Greasy and polar side chains lie close together at this site, which makes it an awkward chemical problem. A helix presents tryptophan and leucines next to arginine and histidine, and nearby strands add more hydrophobic surface. A binder has to cover the nonpolar parts without stranding polar groups away from water and without a partner.

The target was the UPF0102 protein H8F24_15445 from Synechococcales, possibly a single domain of it: MGLHRRCKASTRERGQGAEDWAALLLQRHGWTVLARNWWCRWGELDLVLAKPRRLLLVEVKARGRSGRDGGGVAAFGVIKRRRLARAWACWLAAHPHLGDRPVEVVLALVPLPVGLDAVRWLRIEAGLG

The starting binder was an antibody Fv: VH: QVQLQESGPGLVKPSETLSLTCSVSGGSVSNALLTWIRQPPGKGLEWVGYIYNGKPTAYNPSLKSRITISVAPSKNHFSLELTSMTAADTAVYYCARTTWTDDTQLDYWGQGTLVTVSS VL: DIVMTQSPVSLPVTPGEPASISCNSSQSFENGNILQGLDWYLQKPGQSPKLMIYLISKRAFGVPDRFSGSGSGTDFTLKISRVEAEDVGVYYCMQTVGIPDTFGPGTRVDIK

Predicted starting complex, target first:
């Protein structure tokens, strides 16, 4: 029953706004959106995008004025990377024609309000494969 | 074929609000980047702002909070409001619509409408 | 703001000859090649701007193949291999990487 409690619209709206902004920026720069908020039993993928020879997996984090700057990539710890890797494996199983393209994994840190400050794009060194 | 047409007053008094509408035919305002651009007489192009799919929005910081861009999907229109007009805001105002297919960007502009700020 | 500059300011041309326009940005478009883009527009006399080149080097729909774009980092170029009379007007580059989007000041191309 806790999962069915009413979510605050402002929290989900801020997260959705950040994802929309990141997706728009990527589209303007030649990326095609393949999936948004794709879900499987192992987790969720925020954005999956493609260029002819590349895949991009983008996890989006909205940032307020909290000043927690140095925790971006570090906050992407081992447990979260494992969940993302499993969700990605599910994605590839559902899209076998895309398995030959190399994938880059990126964290998009979107400052709020969107459209005022630049998005920070941080590559995940370990990758997912 | 996609066509855009700006409409609104050609003359605005100082301190009043400019309100422009762009009507779109041959394409939808949904799933499109909808942009306003202006060009002062004899000068270059200046980006005013855009809206995508109802949001997100981005506005030129030099125009600060004077801008509101909105979409009316049921009429297939989008609009610009620019408050507190001054002589510096005299310009030709263009609306534009941009969409993306797999490997092609499609970009269409209106004819532009001159807005003059004077008493 | 990312400042865009263009050279030359004015470019008189003879039909049939090549033309080249430069555009420079005040900062490099980096982030590991995730966001890369520069657009070129032509504004013919009395008309609205028309997209000619997007994503540095891709020709917009209906644009003749005598137009080509290239560049990287801070330096970008539009080339016309053989200028025709219909190519006269003001050419603007524009960046979409930073907020606000910014245009160069324009290069006027005219027939001698």

All structures and changes in binding were computed, and none was confirmed by measurement. Numbering runs sequentially along each chain shown. Binder residues carry the label VH or VL, and the others belong to the target. Each mutant was built from and compared with the baseline, the best design up to that point.

## VL Q36D

VL Q36, in CDR-L1, only grazed target H29. Against the target, the aspartate mutant was a predicted regression from the starting baseline. It still grazed H29, while nearby VL I34 lost contact with W121. The shorter, charged side chain may have unsettled the loop.

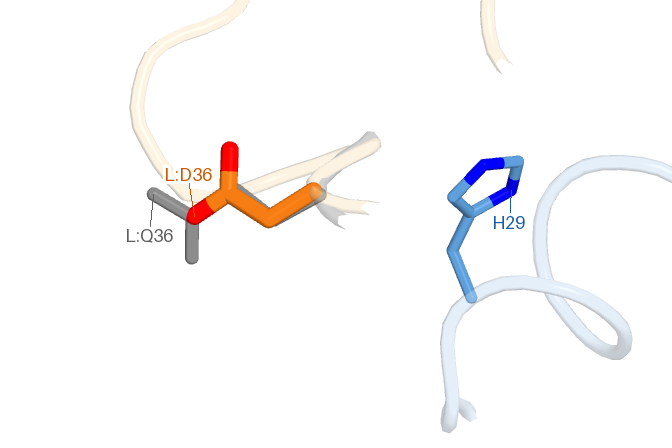
VL Q36D is shown beside target H29, with the old side chain gray, the new one orange and target residues blue. Throughout, dashed lines are the polar contacts of just the one model drawn; the description keeps to bonds found in a majority of the models.

## VL G32L

VL G32, in the same loop, lay at the fringe of target R54 and R123. Leucine was predicted to do little for binding, and the baseline stayed. It did reach W121, L122 and R123, so added contact alone was not enough. Losing glycine's backbone freedom may have offset any benefit.

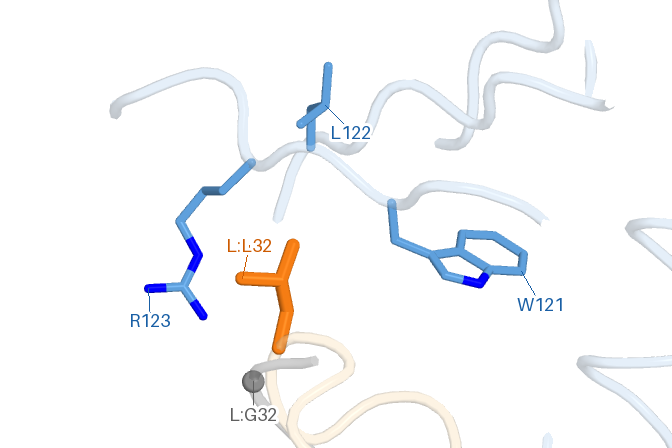
VL G32L is shown with target W121, L122 and R123.

## VH L33V

VH L33, in CDR-H1, rested against L24 and R28 on the target helix. Checked in silico, valine looked like a large downgrade, and the complex could not be placed reliably. Valine is also hydrophobic, but it is shorter and branches next to the backbone, so reach and shape probably mattered.

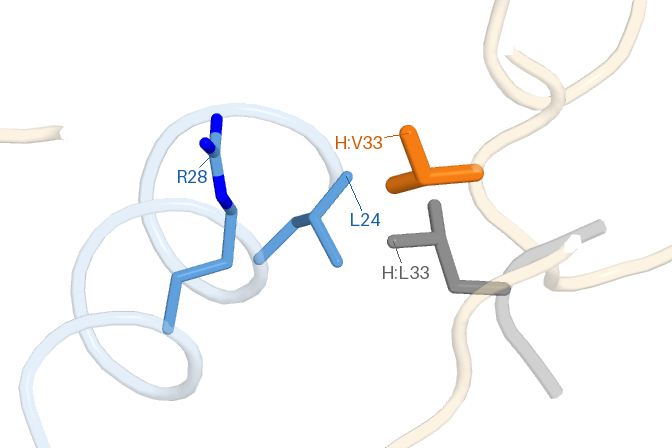
VH L33V is shown with target L24 and R28.

## VL I34F

VL I34, in CDR-L1, made a backbone hydrogen bond to target W31 and nestled against target L56, V106 and W121. With phenylalanine, predicted engagement faded. The ring kept those interactions and added L26 and R123, and VH P56 reached V114. However, VL L35 lost L25 and L26, and VL I99 lost G115, suggesting that the ring made room at other residues' expense.

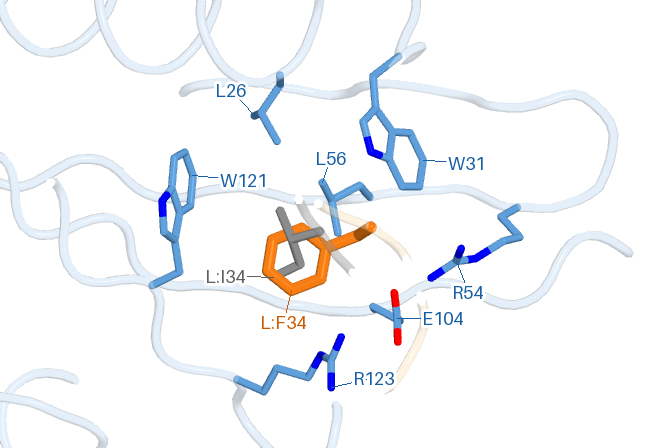
VL I34F is shown among target L26, W31, L56, W121 and R123.

## VL L55N

VL L55, in CDR-L2, covered target H29 and G30 at the end of the helix. Under this mutation, computed affinity went down. Asparagine kept H29 but lost G30, and the polar amide was probably a poorer cover for this surface.

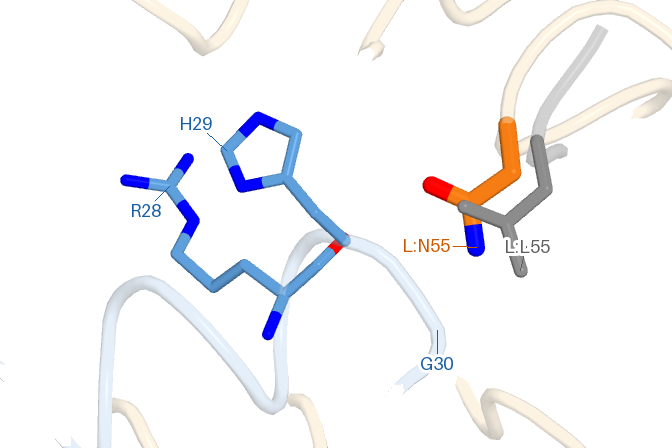
VL L55N is shown with target R28, H29 and G30.

## VH L33A

This mutation cut VH L33, which met target L24 and R28, back to a methyl group. It was a predicted regression, though milder than with valine, and again no dependable binding geometry emerged. Both results suggested a need for leucine's reach, but side-chain size alone did not explain their order.

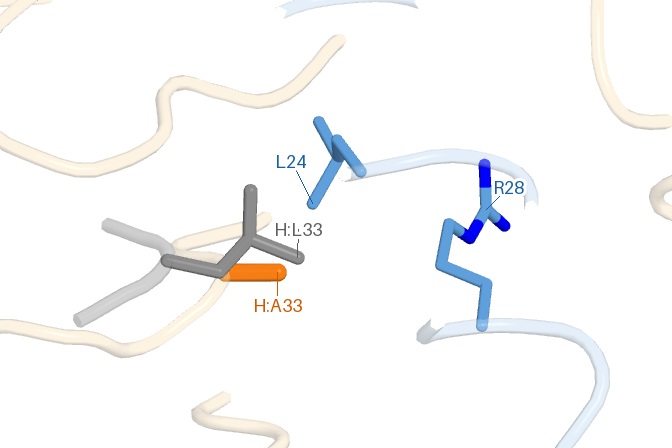
VH L33A is shown with target L24 and R28.

## VL N31D

VL N31, in CDR-L1, brushed target R123. The predicted call for aspartate was no real effect on binding, so it was not adopted. It settled against W121, and VL I99 lost G115. No salt bridge to R123 appeared, a reminder that opposite charges near each other need not pair.

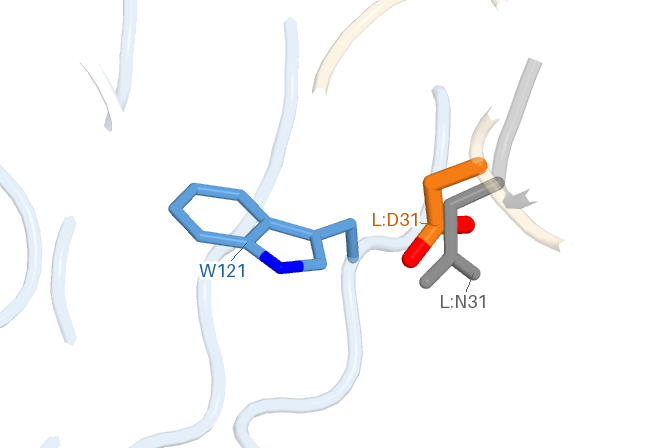
VL N31D is shown beside target W121.

## VL T96Q

VL T96, in CDR-L3, lay against target R28 and hydrogen-bonded to H29. In the calculation, glutamine looked like a severe downgrade, with no trustworthy arrangement of the complex. Glutamine can form hydrogen bonds too, but its longer side chain probably overshot a space that suited threonine's compact hydroxyl.

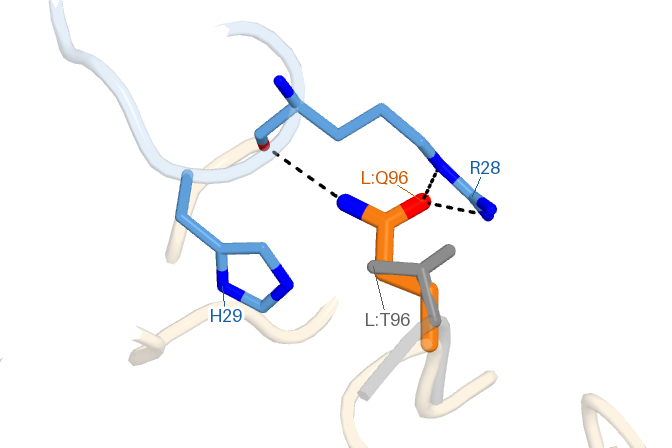
VL T96Q is shown with target R28 and H29.

## VH W100F and D103E

In CDR-H3, VH W100 leaned on target L24 and R28, while VH D103 had no lasting contact. The double mutant's predicted engagement intensified, and it became the baseline. Phenylalanine met Q27 and R28, glutamate skimmed T32 and P52, and VH Y50 lost its hydrogen bond to R28. A smaller ring may have fitted the helix better, or the longer acid may have helped, but neither mutation was tested alone.

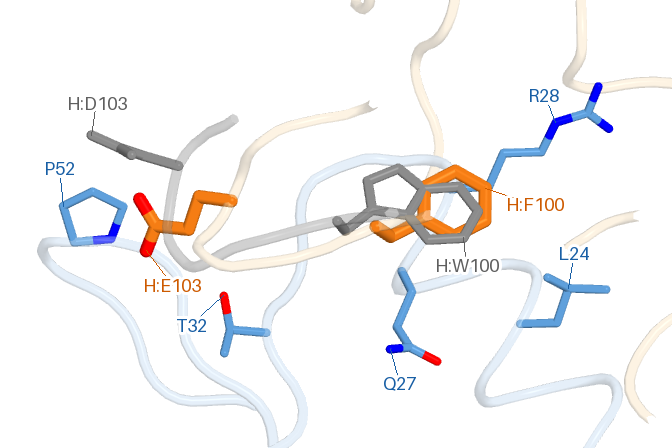
VH W100F and D103E are shown with target L24, Q27, R28, T32 and P52.

## VH Q105I

VH Q105, also in CDR-H3, touched target R28 only lightly. With isoleucine, modelled affinity fell below the new baseline. The light contact remained, and VH Y50 even regained its hydrogen bond to R28. The contacts did not explain the decline, although a polar amide may suit the surroundings of an arginine better.

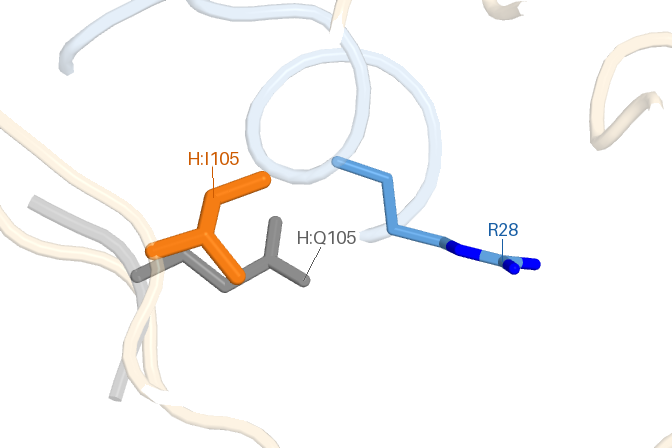
VH Q105I is shown beside target R28.

## VL L35A

VL L35, in CDR-L1, had sat among target L25, L26, H29 and W121 from the outset. Alanine was a large predicted regression. Only the H29 contact survived, and VL T96 lost its hydrogen bond to that histidine. The leucine apparently both filled a hydrophobic recess and supported the polar interaction next door.

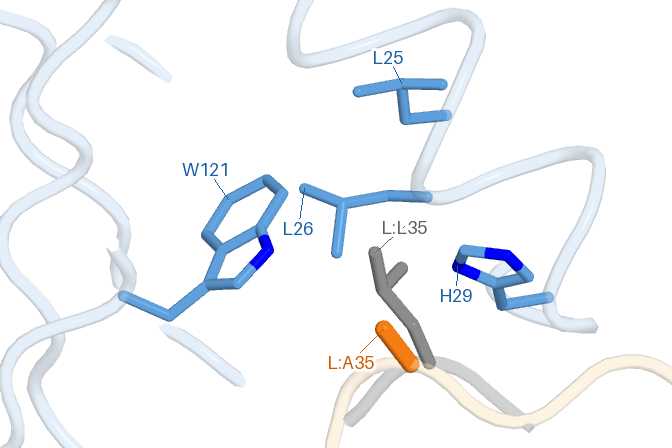
VL L35A is shown with target L25, L26, H29 and W121.

## VH Y52L

VH Y52, in CDR-H2, lay against target L24. Leucine was predicted to reduce binding sharply, and the model could not settle on a convincing complex. Although leucine against leucine sounds reasonable, tyrosine's broad, flat ring probably gave cover or loop support that a branched chain could not.

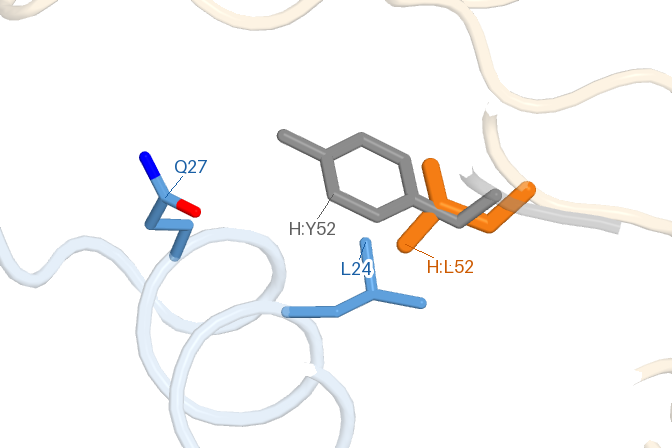
VH Y52L is shown with target L24 and Q27.

## VH L33D and VL G37Y

VH L33 adjoined target L24 and R28, and VL G37, in CDR-L1, lay just within reach of H29. Checked computationally, the pair looked like a major downgrade and left the binding geometry uncertain. Aspartate put charge into a hydrophobic contact, and tyrosine added bulk where there had been no side chain. Either could have been responsible, though the earlier VH L33 mutants made aspartate a plausible contributor.

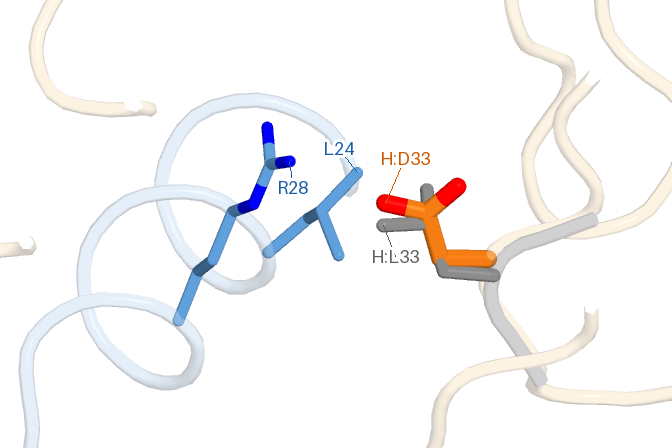
VH L33D is shown with target L24 and R28, with the mutant laid onto the earlier design's pose.

## VH D102G

VH D102, in CDR-H3, made no consistent contact with the target. The glycine mutant's predicted engagement grew, and it became the baseline, retaining VH W100F and D103E. Glycine came lightly alongside Q27, G30, W31 and T32. VH E103 now rested on G30, and VH Q105 hydrogen-bonded to the backbone of R28. Removing a charged side chain and freeing the backbone probably let the loop settle closer.

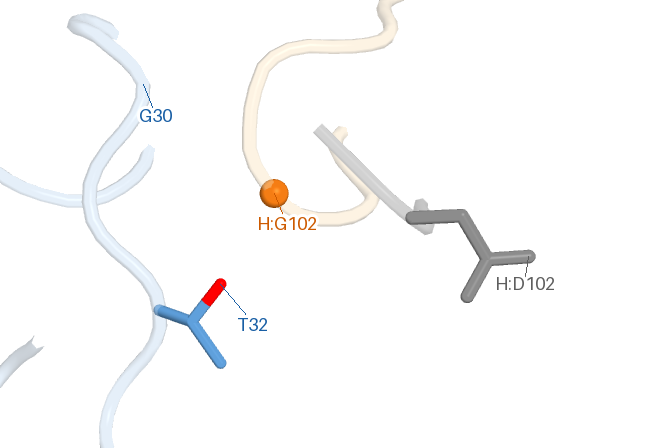
VH D102G is shown with target G30 and T32, with the old binder laid onto the new pose.

## VH P56L

VH P56, in CDR-H2, by now touched target D20, W21 and L24. Under this mutation, predicted affinity went up, and leucine joined the baseline. It met the same residues, while VH L33 lost L24 and VL I99 lost W21. The contacts gave no clear explanation, but a larger, more flexible hydrophobic side chain may have covered the helix more snugly.

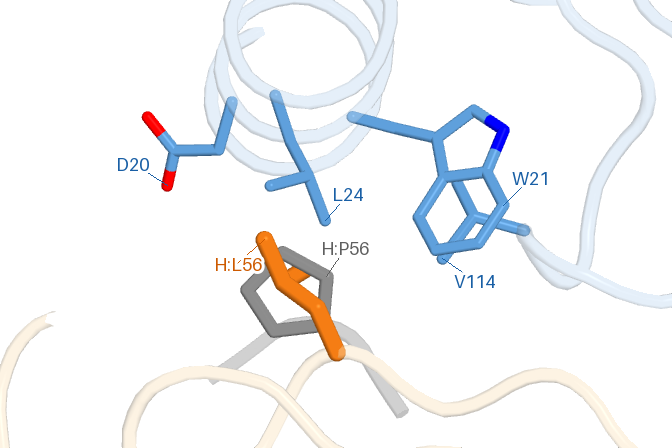
VH P56L is shown with target D20, W21, L24 and V114.

## VL I34M

In this baseline, VL I34 touched target V106 and W121 and kept its backbone hydrogen bond to W31. Methionine brought essentially no predicted change and was not kept. It preserved those interactions and also reached target L56. Its flexible chain seemed to fit where the rigid phenylalanine ring had disturbed its neighbours.

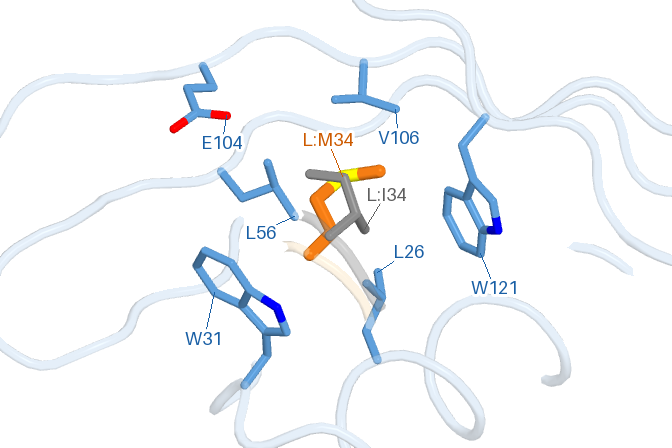
VL I34M is shown among target W31, L56, V106 and W121.

## VH T57V and VL I99V

VH T57, in CDR-H2, skirted target W21, V114 and G115, while VL I99, in CDR-L3, pressed against G115. The predicted call was about the same binding, so the baseline stood. VH V57 kept the same glancing contacts, and VL V99 only brushed G115 and L116. This edge seemed tolerant of conservative changes, although opposing effects could have cancelled.

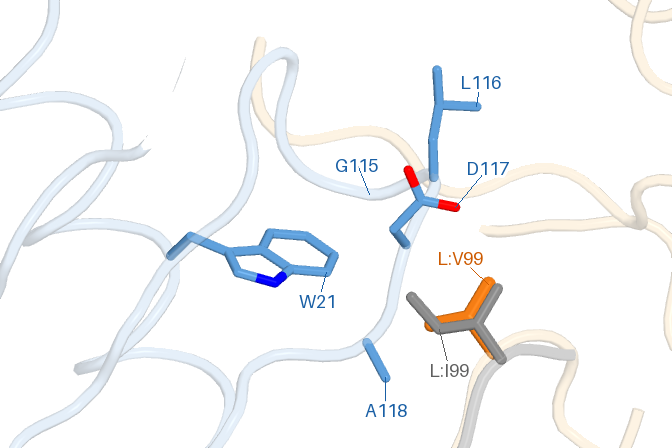
VL I99V is shown with target W21, G115, L116 and D117.

## What the target favors

The best design carried VH P56L, W100F, D102G and D103E, with VL unchanged. It was predicted to bind far better than the start, and its interface was modelled with confidence.

Its sequence was: VH: QVQLQESGPGLVKPSETLSLTCSVSGGSVSNALLTWIRQPPGKGLEWVGYIYNGKLTAYNPSLKSRITISVAPSKNHFSLELTSMTAADTAVYYCARTTFTGETQLDYWGQGTLVTVSS VL: DIVMTQSPVSLPVTPGEPASISCNSSQSFENGNILQGLDWYLQKPGQSPKLMIYLISKRAFGVPDRFSGSGSGTDFTLKISRVEAEDVGVYYCMQTVGIPDTFGPGTRVDIK

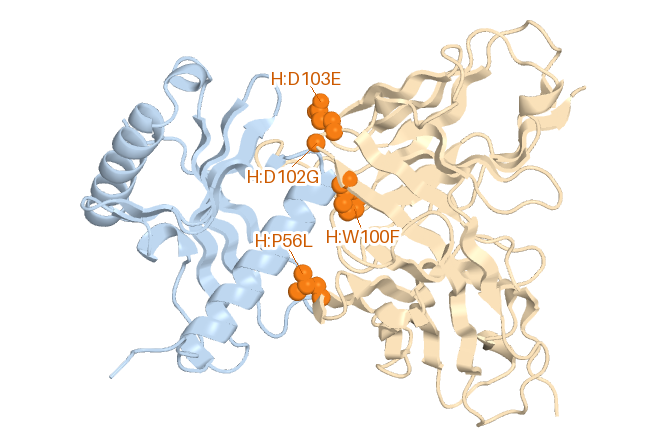
The whole final complex is shown with the target pale blue, the binder pale orange and the side chains that differ from the start as orange spheres.

The predictions favored well-fitted hydrophobic cover along the target helix: leucine at VH 56 over D20, W21 and L24, tyrosine at VH 52 on L24, and leucine at VH 33 against R28. Around R28 and H29, they favored the compact hydroxyl of VL T96, the amide of VH Q105 and nonpolar cover from VL L55. The salt bridge from VL D101 to R28 and the contact between VH Y50 and W21 persisted, but neither position was mutated.

Between helix and strands, the models preferred leucine at VL 35 against L26, H29 and W121, with isoleucine or methionine at VL 34, whose backbone bonded to W31. In CDR-H3, they favored glycine at VH 102 and, as a pair, phenylalanine at VH 100 with glutamate at VH 103.

The changes to avoid, by these predictions, were shortening the leucines at VH 33 or VL 35, swapping the VH 52 ring for leucine, lengthening VL 96, putting phenylalanine at VL 34 and placing aspartate at VL 36. Extra contacts at the rim offered little, and the predictions favored side chains that fitted their own space while letting their neighbours sit close to the target.